# Minibinder variants against bacterial phosphoglycolate phosphatase

The binder covers a patch of bacterial phosphoglycolate phosphatase where strands, loops and neighbouring helices meet. The patch offers hydrophobic side chains and exposed backbone groups, bordered by lysines and glutamates.

Target sequence: MLKAVFFDNDGVLVETEHLYFKATREVFDRKGIVLTEEMYVEYLLRRGTGAWFLLEQKGCSAQEVESLRRERNRIYTELVQSEPILIAGVEAALKRLYGKALMGIVTSSRRDHFEIIHSRTGILPYFIFCLTIEDYEKAKPDPDPYLKAIEKSGLKPDECLAVEDSERGLLAAVAAGLRCMVVPRGLTGNGRFDKAHRVKNNLAEVVEEIFKKDECGRMKD

Starting binder, 64 residues: SDDDDANDDGSPAYKRNKKKFRKLLKQNFKVRMALRALGGDKDPKLVKQQRKLIKQLVVLVRKN

Computed backbone of the complex, before any changes:
Amino acid sequence: MLKAVFFDNDGVLVETEHLYFKATREVFDRKGIVLTEEMYVEYLLRRGTGAWFLLEQKGCSAQEVESLRRERNRIYTELVQSEPILIAGVEAALKRLYGKALMGIVTSSRRDHFEIIHSRTGILPYFIFCLTIEDYEKAKPDPDPYLKAIEKSGLKPDECLAVEDSERGLLAAVAAGLRCMVVPRGLTGNGRFDKAHRVKNNLAEVVEEIFKKDECGRMKD
Amino acid sequence: SDDDDANDDGSPAYKRNKKKFRKLLKQNFKVRMALRALGGDKDPKLVKQQRKLIKQLVVLVRKN
Repeated sequence: MLKAVFFDNDGVLVETEHLYFKATREVFDRKGIVLTEEMYVEYLLRRGTGAWFLLEQKGCSAQEVESLRRERNRIYTELVQSEPILIAGVEAALKRLYGKALMGIVTSSRRDHFEIIHSRTGILPYFIFCLTIEDYEKAKPDPDPYLKAIEKSGLKPDECLAVEDSERGLLAAVAAGLRCMVVPRGLTGNGRFDKAHRVKNNLAEVVEEIFKKDECGRMKD
Repeated sequence: SDDDDANDDGSPAYKRNKKKFRKLLKQNFKVRMALRALGGDKDPKLVKQQRKLIKQLVVLVRKN
């Protein structure tokens, strides 16, 4: 039987990617660069390199880029405080798993952003731990975040399942030896998910799949 | 109360295990909030307590 589920935060529990895009676009606009959705998906979501090199190519100094990063973070913080961000059906899914599997969060977010996001969601008590970027050394798609989650749970990788919305997160989970179900959403919906254990439309379908597999266990290769 | 144990089909042992799970998870959350107030995993006693609570929670989910 599956014993733990490790959830990504953004795009799985909370609807925040479009707010991060909006904040990033705003600071790029101040420097005369139009950041399109296609550019955001390519550089931030797929490649993971970020788009800040475009500002450097336009002549911004490293100090100017760092100042714009801080301003983007400030704008993002304001947006997550003012918008409804909890994804519909998430709490119902967590309630179905409650008492039957342990739950943890593994996010690429900074702890300050993570805490601001969840000050309004009320869902943090469902989880045995929440790992933010401060809790590991290498970011997704490196397996480090999920290896830390496995270690903190005290469980074996085959007892754990990851739930992701992004290609980078999927690759991190698979590299850590986890099966991973993907719930593509919004800007992440066009990723490559061929390594996913399952691709589902939402967390309700993920939970349905978990309970089907529980009856049969991990019956084979 | 959690009036919404949506399918109360369990044995008395199952019901006791769910109550124990809820209690342990609430304790785990309190320890996690205390560690957060200290700026992370900076108190070895609280870290050890968290590990013990997680081990107890693992035992409960393995009984399901």

Binder helix 1 lies across target Tyr98, Tyr126 and Ile128, while helix 2 covers target Leu102, Ser153 and Leu155. All structures and binding changes here are computed, with nothing measured at the bench. Each mutant is made from, and compared with, the best design so far, called the incumbent.

## 1. L57V

L57V is predicted to destabilize the complex severely. Binder Leu57, in helix 2, rests against target Leu102, and with valine the binder has no reliable placement. Valine is shorter and less suited to helices, so both reach and helix stability may suffer.

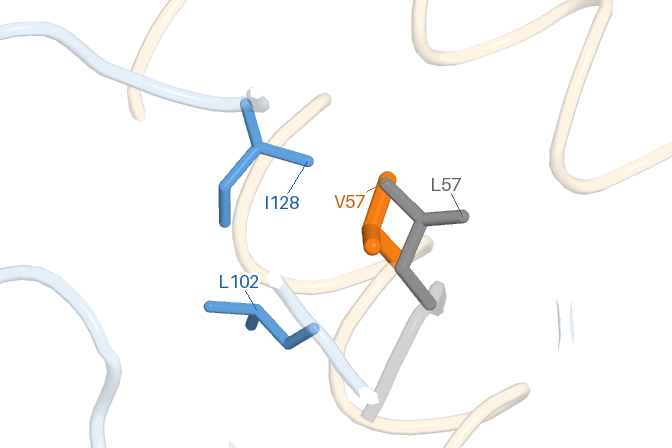
L57V beside target Leu102 and Ile128, with the old side chain gray, the new one orange and target residues blue. Each close-up shows one of several predicted models, with close polar atoms joined by dashes; a bond that most other predictions lack is treated as absent in the text.

## 2. I54V

I54V brings a large predicted loss. Binder Ile54 packs against target Ser153 from helix 2, whereas the mutant cannot be docked with confidence. Both residues are beta-branched, which suggests that the missing carbon matters for a close fit.

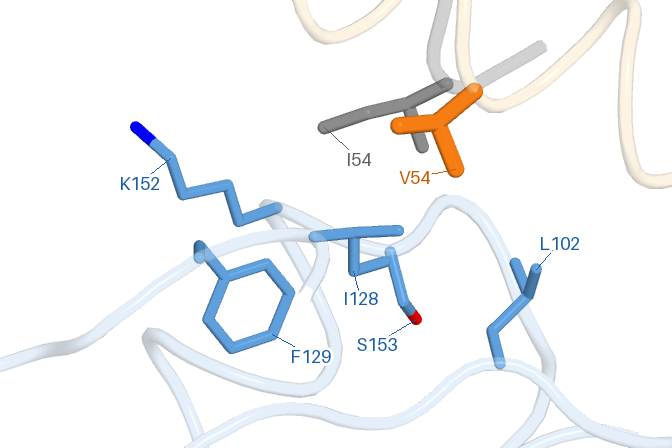
I54V laid onto the earlier pose, with target Leu102, Ile128, Phe129, Lys152 and Ser153.

## 3. D41S

With D41S, computed binding goes down sharply. Asp41, in the loop between the binder's helices, only grazes target Lys152, yet serine leaves the binding mode uncertain. So light a contact explains little, though attraction between the opposite charges may contribute.

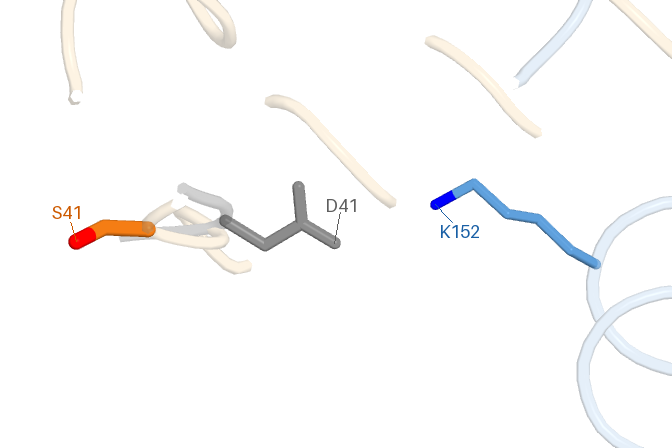
D41S laid onto the earlier pose, with target Lys152.

## 4. L25F+V61E

L25F+V61E is predicted to bind far worse. Binder Leu25 sits against target Tyr98, Tyr126 and Ile128, and binder Val61 against target Ala101 and Leu102. The mutant has no dependable pose. Phenylalanine could crowd the first site, or glutamate could bury a charge in the second, but the effects cannot be separated.

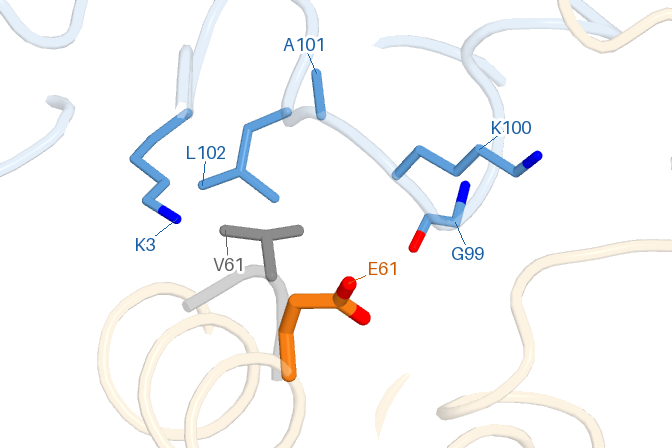
V61E laid onto the earlier pose, with target Lys3, Gly99, Lys100, Ala101 and Leu102.

## 5. K63L

K63L gives a large predicted gain and becomes the incumbent. At the end of binder helix 2, Lys63 makes no lasting contact, while Leu63 lies against target Leu2, Lys100, Ile210 and Phe211. The packing need not be the cause, since removing a positive charge near target Lys100 may itself help.

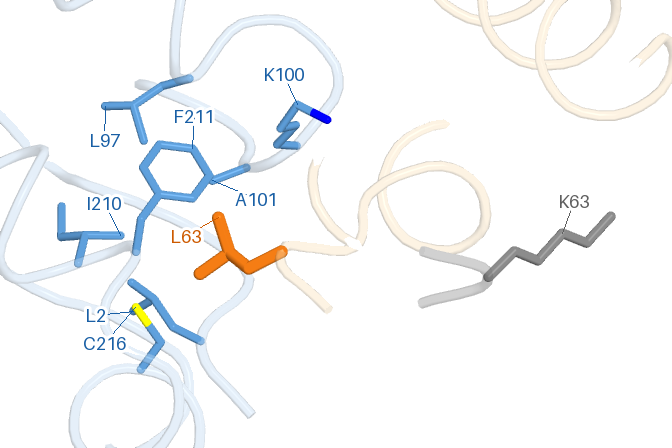
K63L with the old binder laid onto the new pose, showing target Leu2, Leu97, Lys100, Ala101, Ile210, Phe211 and Cys216.

## 6. L63F

L63F leaves computed binding about the same, so leucine stays. Binder Phe63 only brushes target Met1, Leu2 and Lys100, giving up leucine's contacts with Ile210 and Phe211. Snug packing at this position therefore seems dispensable.

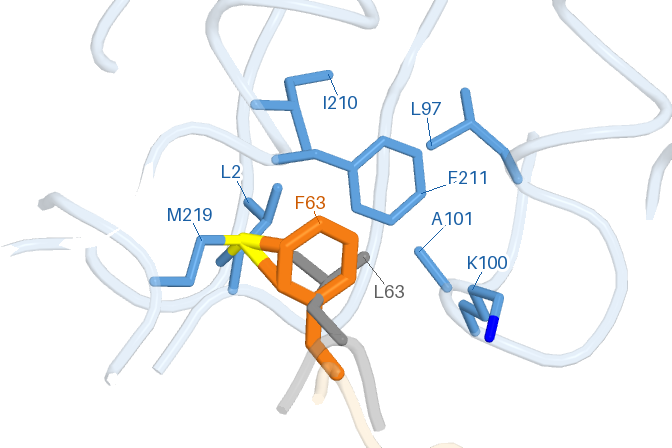
L63F with target Leu2, Leu97, Lys100, Ala101, Ile210, Phe211 and Met219.

## 7. N28M+D41E

N28M+D41E is expected to be a much weaker binder. In the incumbent, Asn28 of helix 1 touches target Ile128, and Asp41 forms a salt bridge with target Lys152. No convincing complex emerges for the mutant. Glutamate keeps the charge but lengthens the side chain, and methionine replaces a small polar group, so either could spoil the fit.

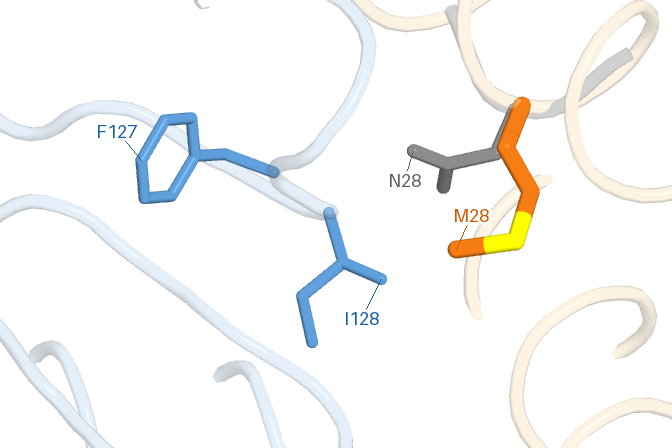
N28M laid onto the earlier pose, with target Phe127 and Ile128.

## 8. A6L+L63Y

A6L+L63Y produces no clear predicted change and is not kept. In the binder's N-terminal loop, Leu6 reaches target Arg96, where alanine had no regular partner, while Tyr63 loses leucine's contacts. Binder Asn7 now meets target Lys100, and binder Arg62 comes near the like charge of target Lys3. These effects may cancel, but the result also fits position 63 mainly benefiting from the loss of lysine.

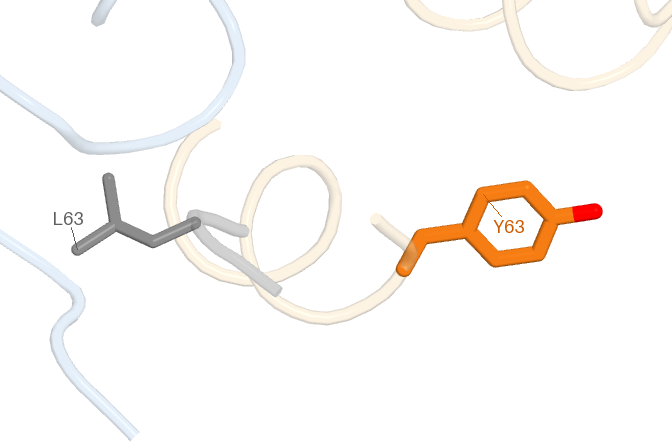
L63Y with the old binder laid onto the new pose and no target residue close enough to draw.

## 9. R22Y

R22Y is predicted to destabilize the complex greatly. Binder Arg22, in helix 1, makes only glancing contact with target Tyr98, and the tyrosine mutant finds no well-defined position. That contact does not account for a loss this large.

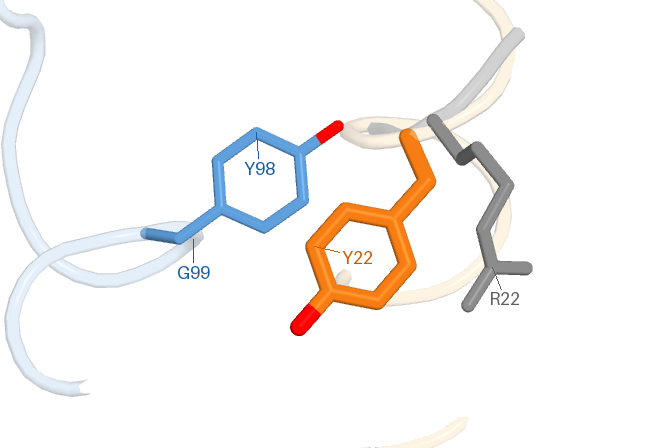
R22Y with target Tyr98 and Gly99.

## 10. F21H

Computed binding goes down steeply with F21H. Binder Phe21, in helix 1, nestles against target Tyr98, Gly99 and Leu102. Histidine keeps only Gly99, adding a hydrogen bond to its backbone, and binder Leu25 loses touch with target Tyr126. The new bond apparently cannot replace the packing of a larger, nonpolar ring.

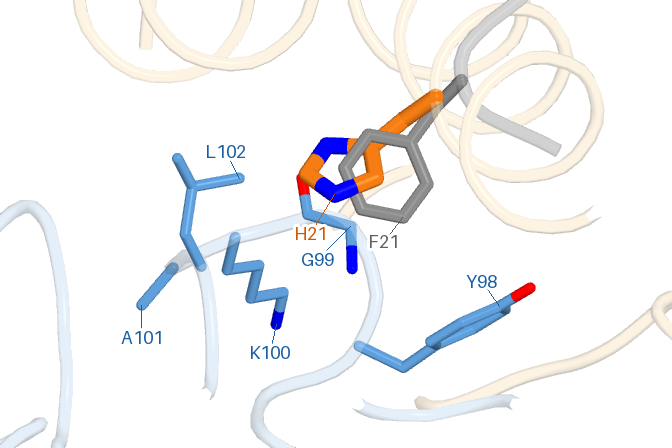
F21H with target Tyr98, Gly99, Lys100, Ala101 and Leu102.

## 11. N17R+R32M

N17R+R32M is predicted to bind better, and both helix 1 edits join K63L in the incumbent. Binder position 17 has no persistent contact before or after. Binder Arg32 hydrogen-bonds to the backbone of target Leu124 and Phe127 and touches Phe129; Met32 gives up those bonds and packs against Phe129 and Cys130.

Nearby, binder Asn28 trades packing against target Ile128 for a hydrogen bond to its backbone. Binder Arg36 gains contact with target Phe114 and a bond to the Cys130 backbone. The contact changes cluster around position 32, but neither edit is tested alone, so the gain belongs to the pair.

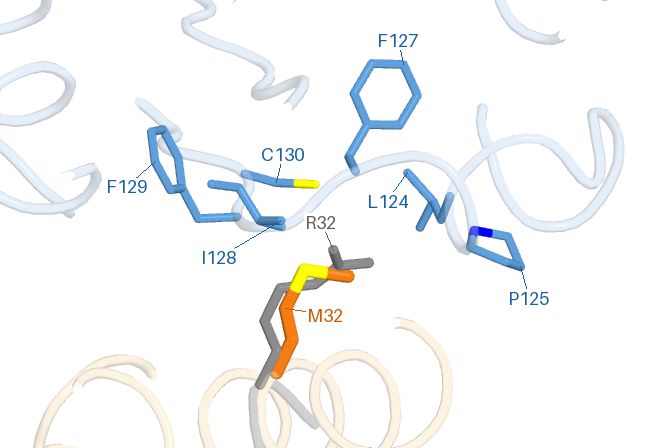
R32M with target Leu124, Pro125, Phe127, Ile128, Phe129 and Cys130.

## 12. D5R

D5R causes a large predicted loss. In the incumbent's N-terminal loop, Asp5 lies against target Lys100 and forms a salt bridge with it. Arginine holds no stable contact, and the binder shifts on the target. Reversing the charge probably turns attraction into repulsion.

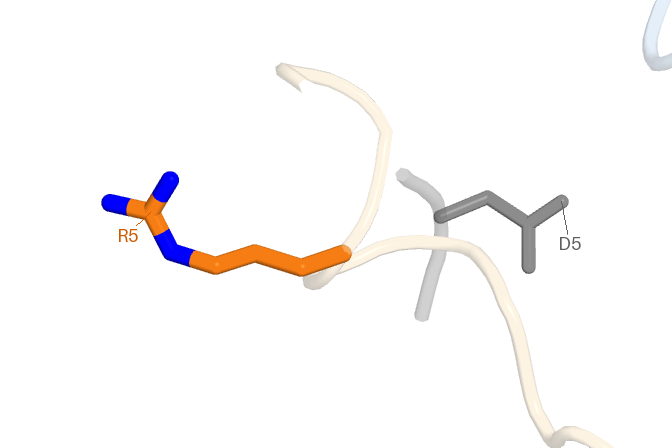
D5R with the old binder laid onto the new pose and no target residue near enough to draw.

## 13. L25H

L25H is predicted to stabilize the complex and is carried forward. Binder Leu25, in helix 1, contacts target Tyr98 and Tyr126. Histidine keeps both, adds Ile128 and hydrogen-bonds to the Tyr126 backbone. Binder Met32 also reaches target Ile128, while binder Arg36 loses both its bond to target Cys130 and its closeness to the like-charged target Arg111. A compact ring that both packs and pairs with exposed backbone seems to suit this site.

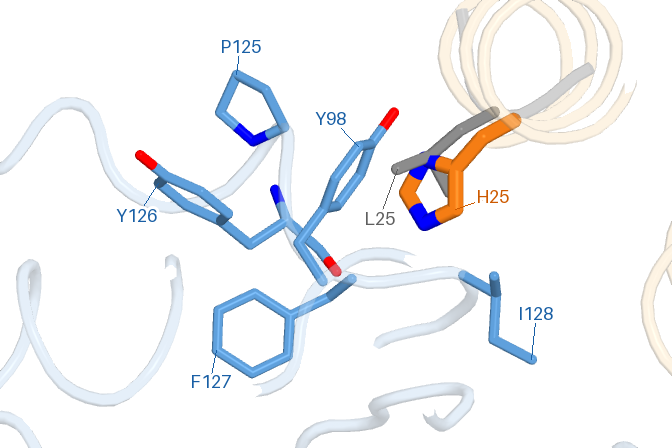
L25H with target Tyr98, Pro125, Tyr126, Phe127 and Ile128.

## 14. D2Y

D2Y is predicted to bind about as well as the incumbent, which stays. Binder Asp2 has no consistent partner, whereas tyrosine leans on target Glu215. A contact from a probably flexible chain end may be worth little.

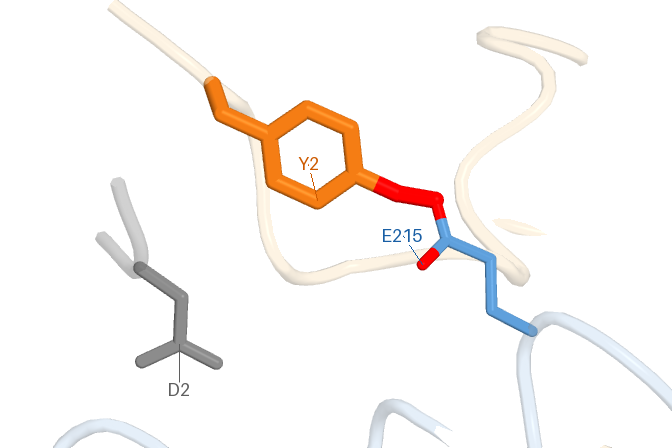
D2Y with the old binder laid onto the new pose, showing target Glu215.

## 15. R62L

Computed binding holds roughly level with R62L, and the edit is not retained. Binder Arg62, in helix 2, lies along target Lys3 and forms a salt bridge with Glu159; leucine merely skims target Gly99 and Lys100. Binder Val58, Val61 and Leu63 gain contacts with target Leu102, Lys100 and Leu2 respectively, while binder Asn64 loses its bond to the target Gly99 backbone. The added packing may offset the lost polar contacts.

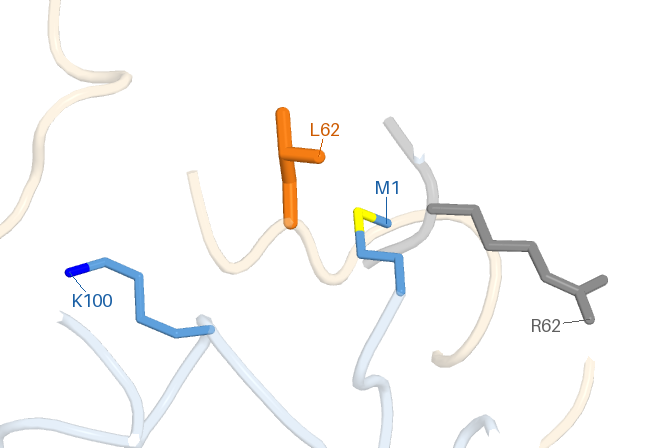
R62L with the old binder laid onto the new pose, showing target Met1 and Lys100.

## 16. Q50M+R62E

Q50M+R62E is expected to be a far weaker binder. Binder Gln50, in helix 2, hydrogen-bonds to target Lys152 and the Ile128 backbone, and binder Arg62 pairs with target Glu159. The mutant cannot be placed reliably. Methionine cannot make glutamine's bonds, and glutamate may repel target Glu159. Either could be responsible, although R62L suggests that losing the salt bridge is not enough by itself.

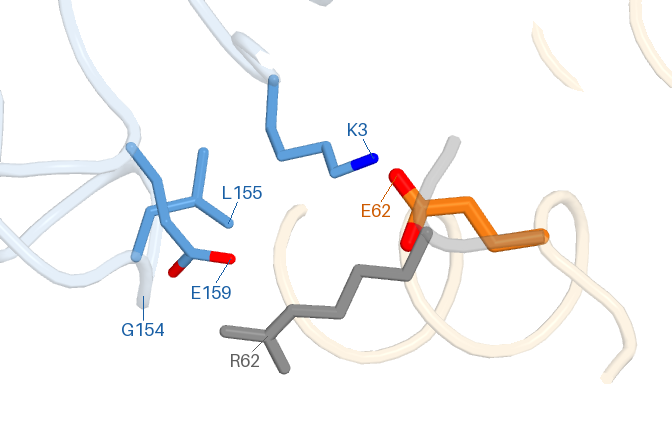
R62E laid onto the earlier pose, with target Lys3, Gly154, Leu155 and Glu159.

## The final design

The best design carries N17R+L25H+R32M+K63L. It is predicted to bind far better than the start, with a confidently modelled interface.

Final sequence: SDDDDANDDGSPAYKRRKKKFRKLHKQNFKVMMALRALGGDKDPKLVKQQRKLIKQLVVLVRLN

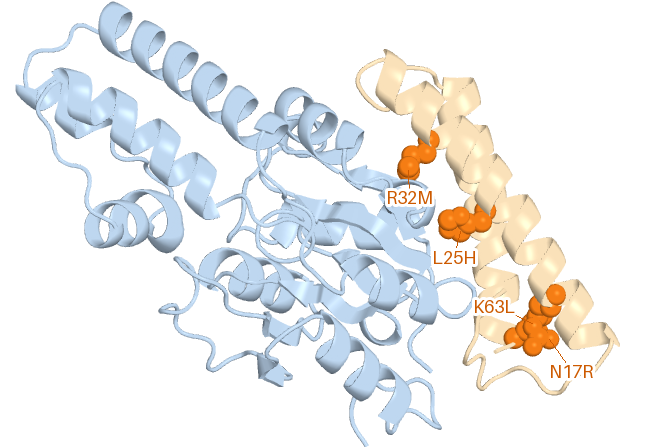
The whole final complex, with the target pale blue, the binder pale orange and side chains that differ from the start as orange spheres.

## What this target wants from a binder

The predictions favor a hydrophobic core over target Tyr98, Leu102 and Ile128, with phenylalanine at binder position 21, isoleucine at 54 and leucine at 57. Binder Phe29, Met32, Val58 and Val61 extend the packing, though none is tested alone. Along the target backbone from Tyr126 to Ile128, the preferred model places hydrogen-bonding side chains: binder His25, Asn28 and Gln50.

At the rim, the predictions favor aspartates at binder positions 5 and 41, facing target Lys100 and Lys152, and keeping binder Arg22. Position 63 appears to prefer an uncharged residue to lysine, even though Leu63 has no steady contact in the final model. Positions 2 and 62 tolerate tyrosine and leucine respectively.

The predictions argue against shortening binder residues 54 or 57 to valine, putting histidine at 21 or tyrosine at 22, and removing or reversing the negative charges that face the target's lysines.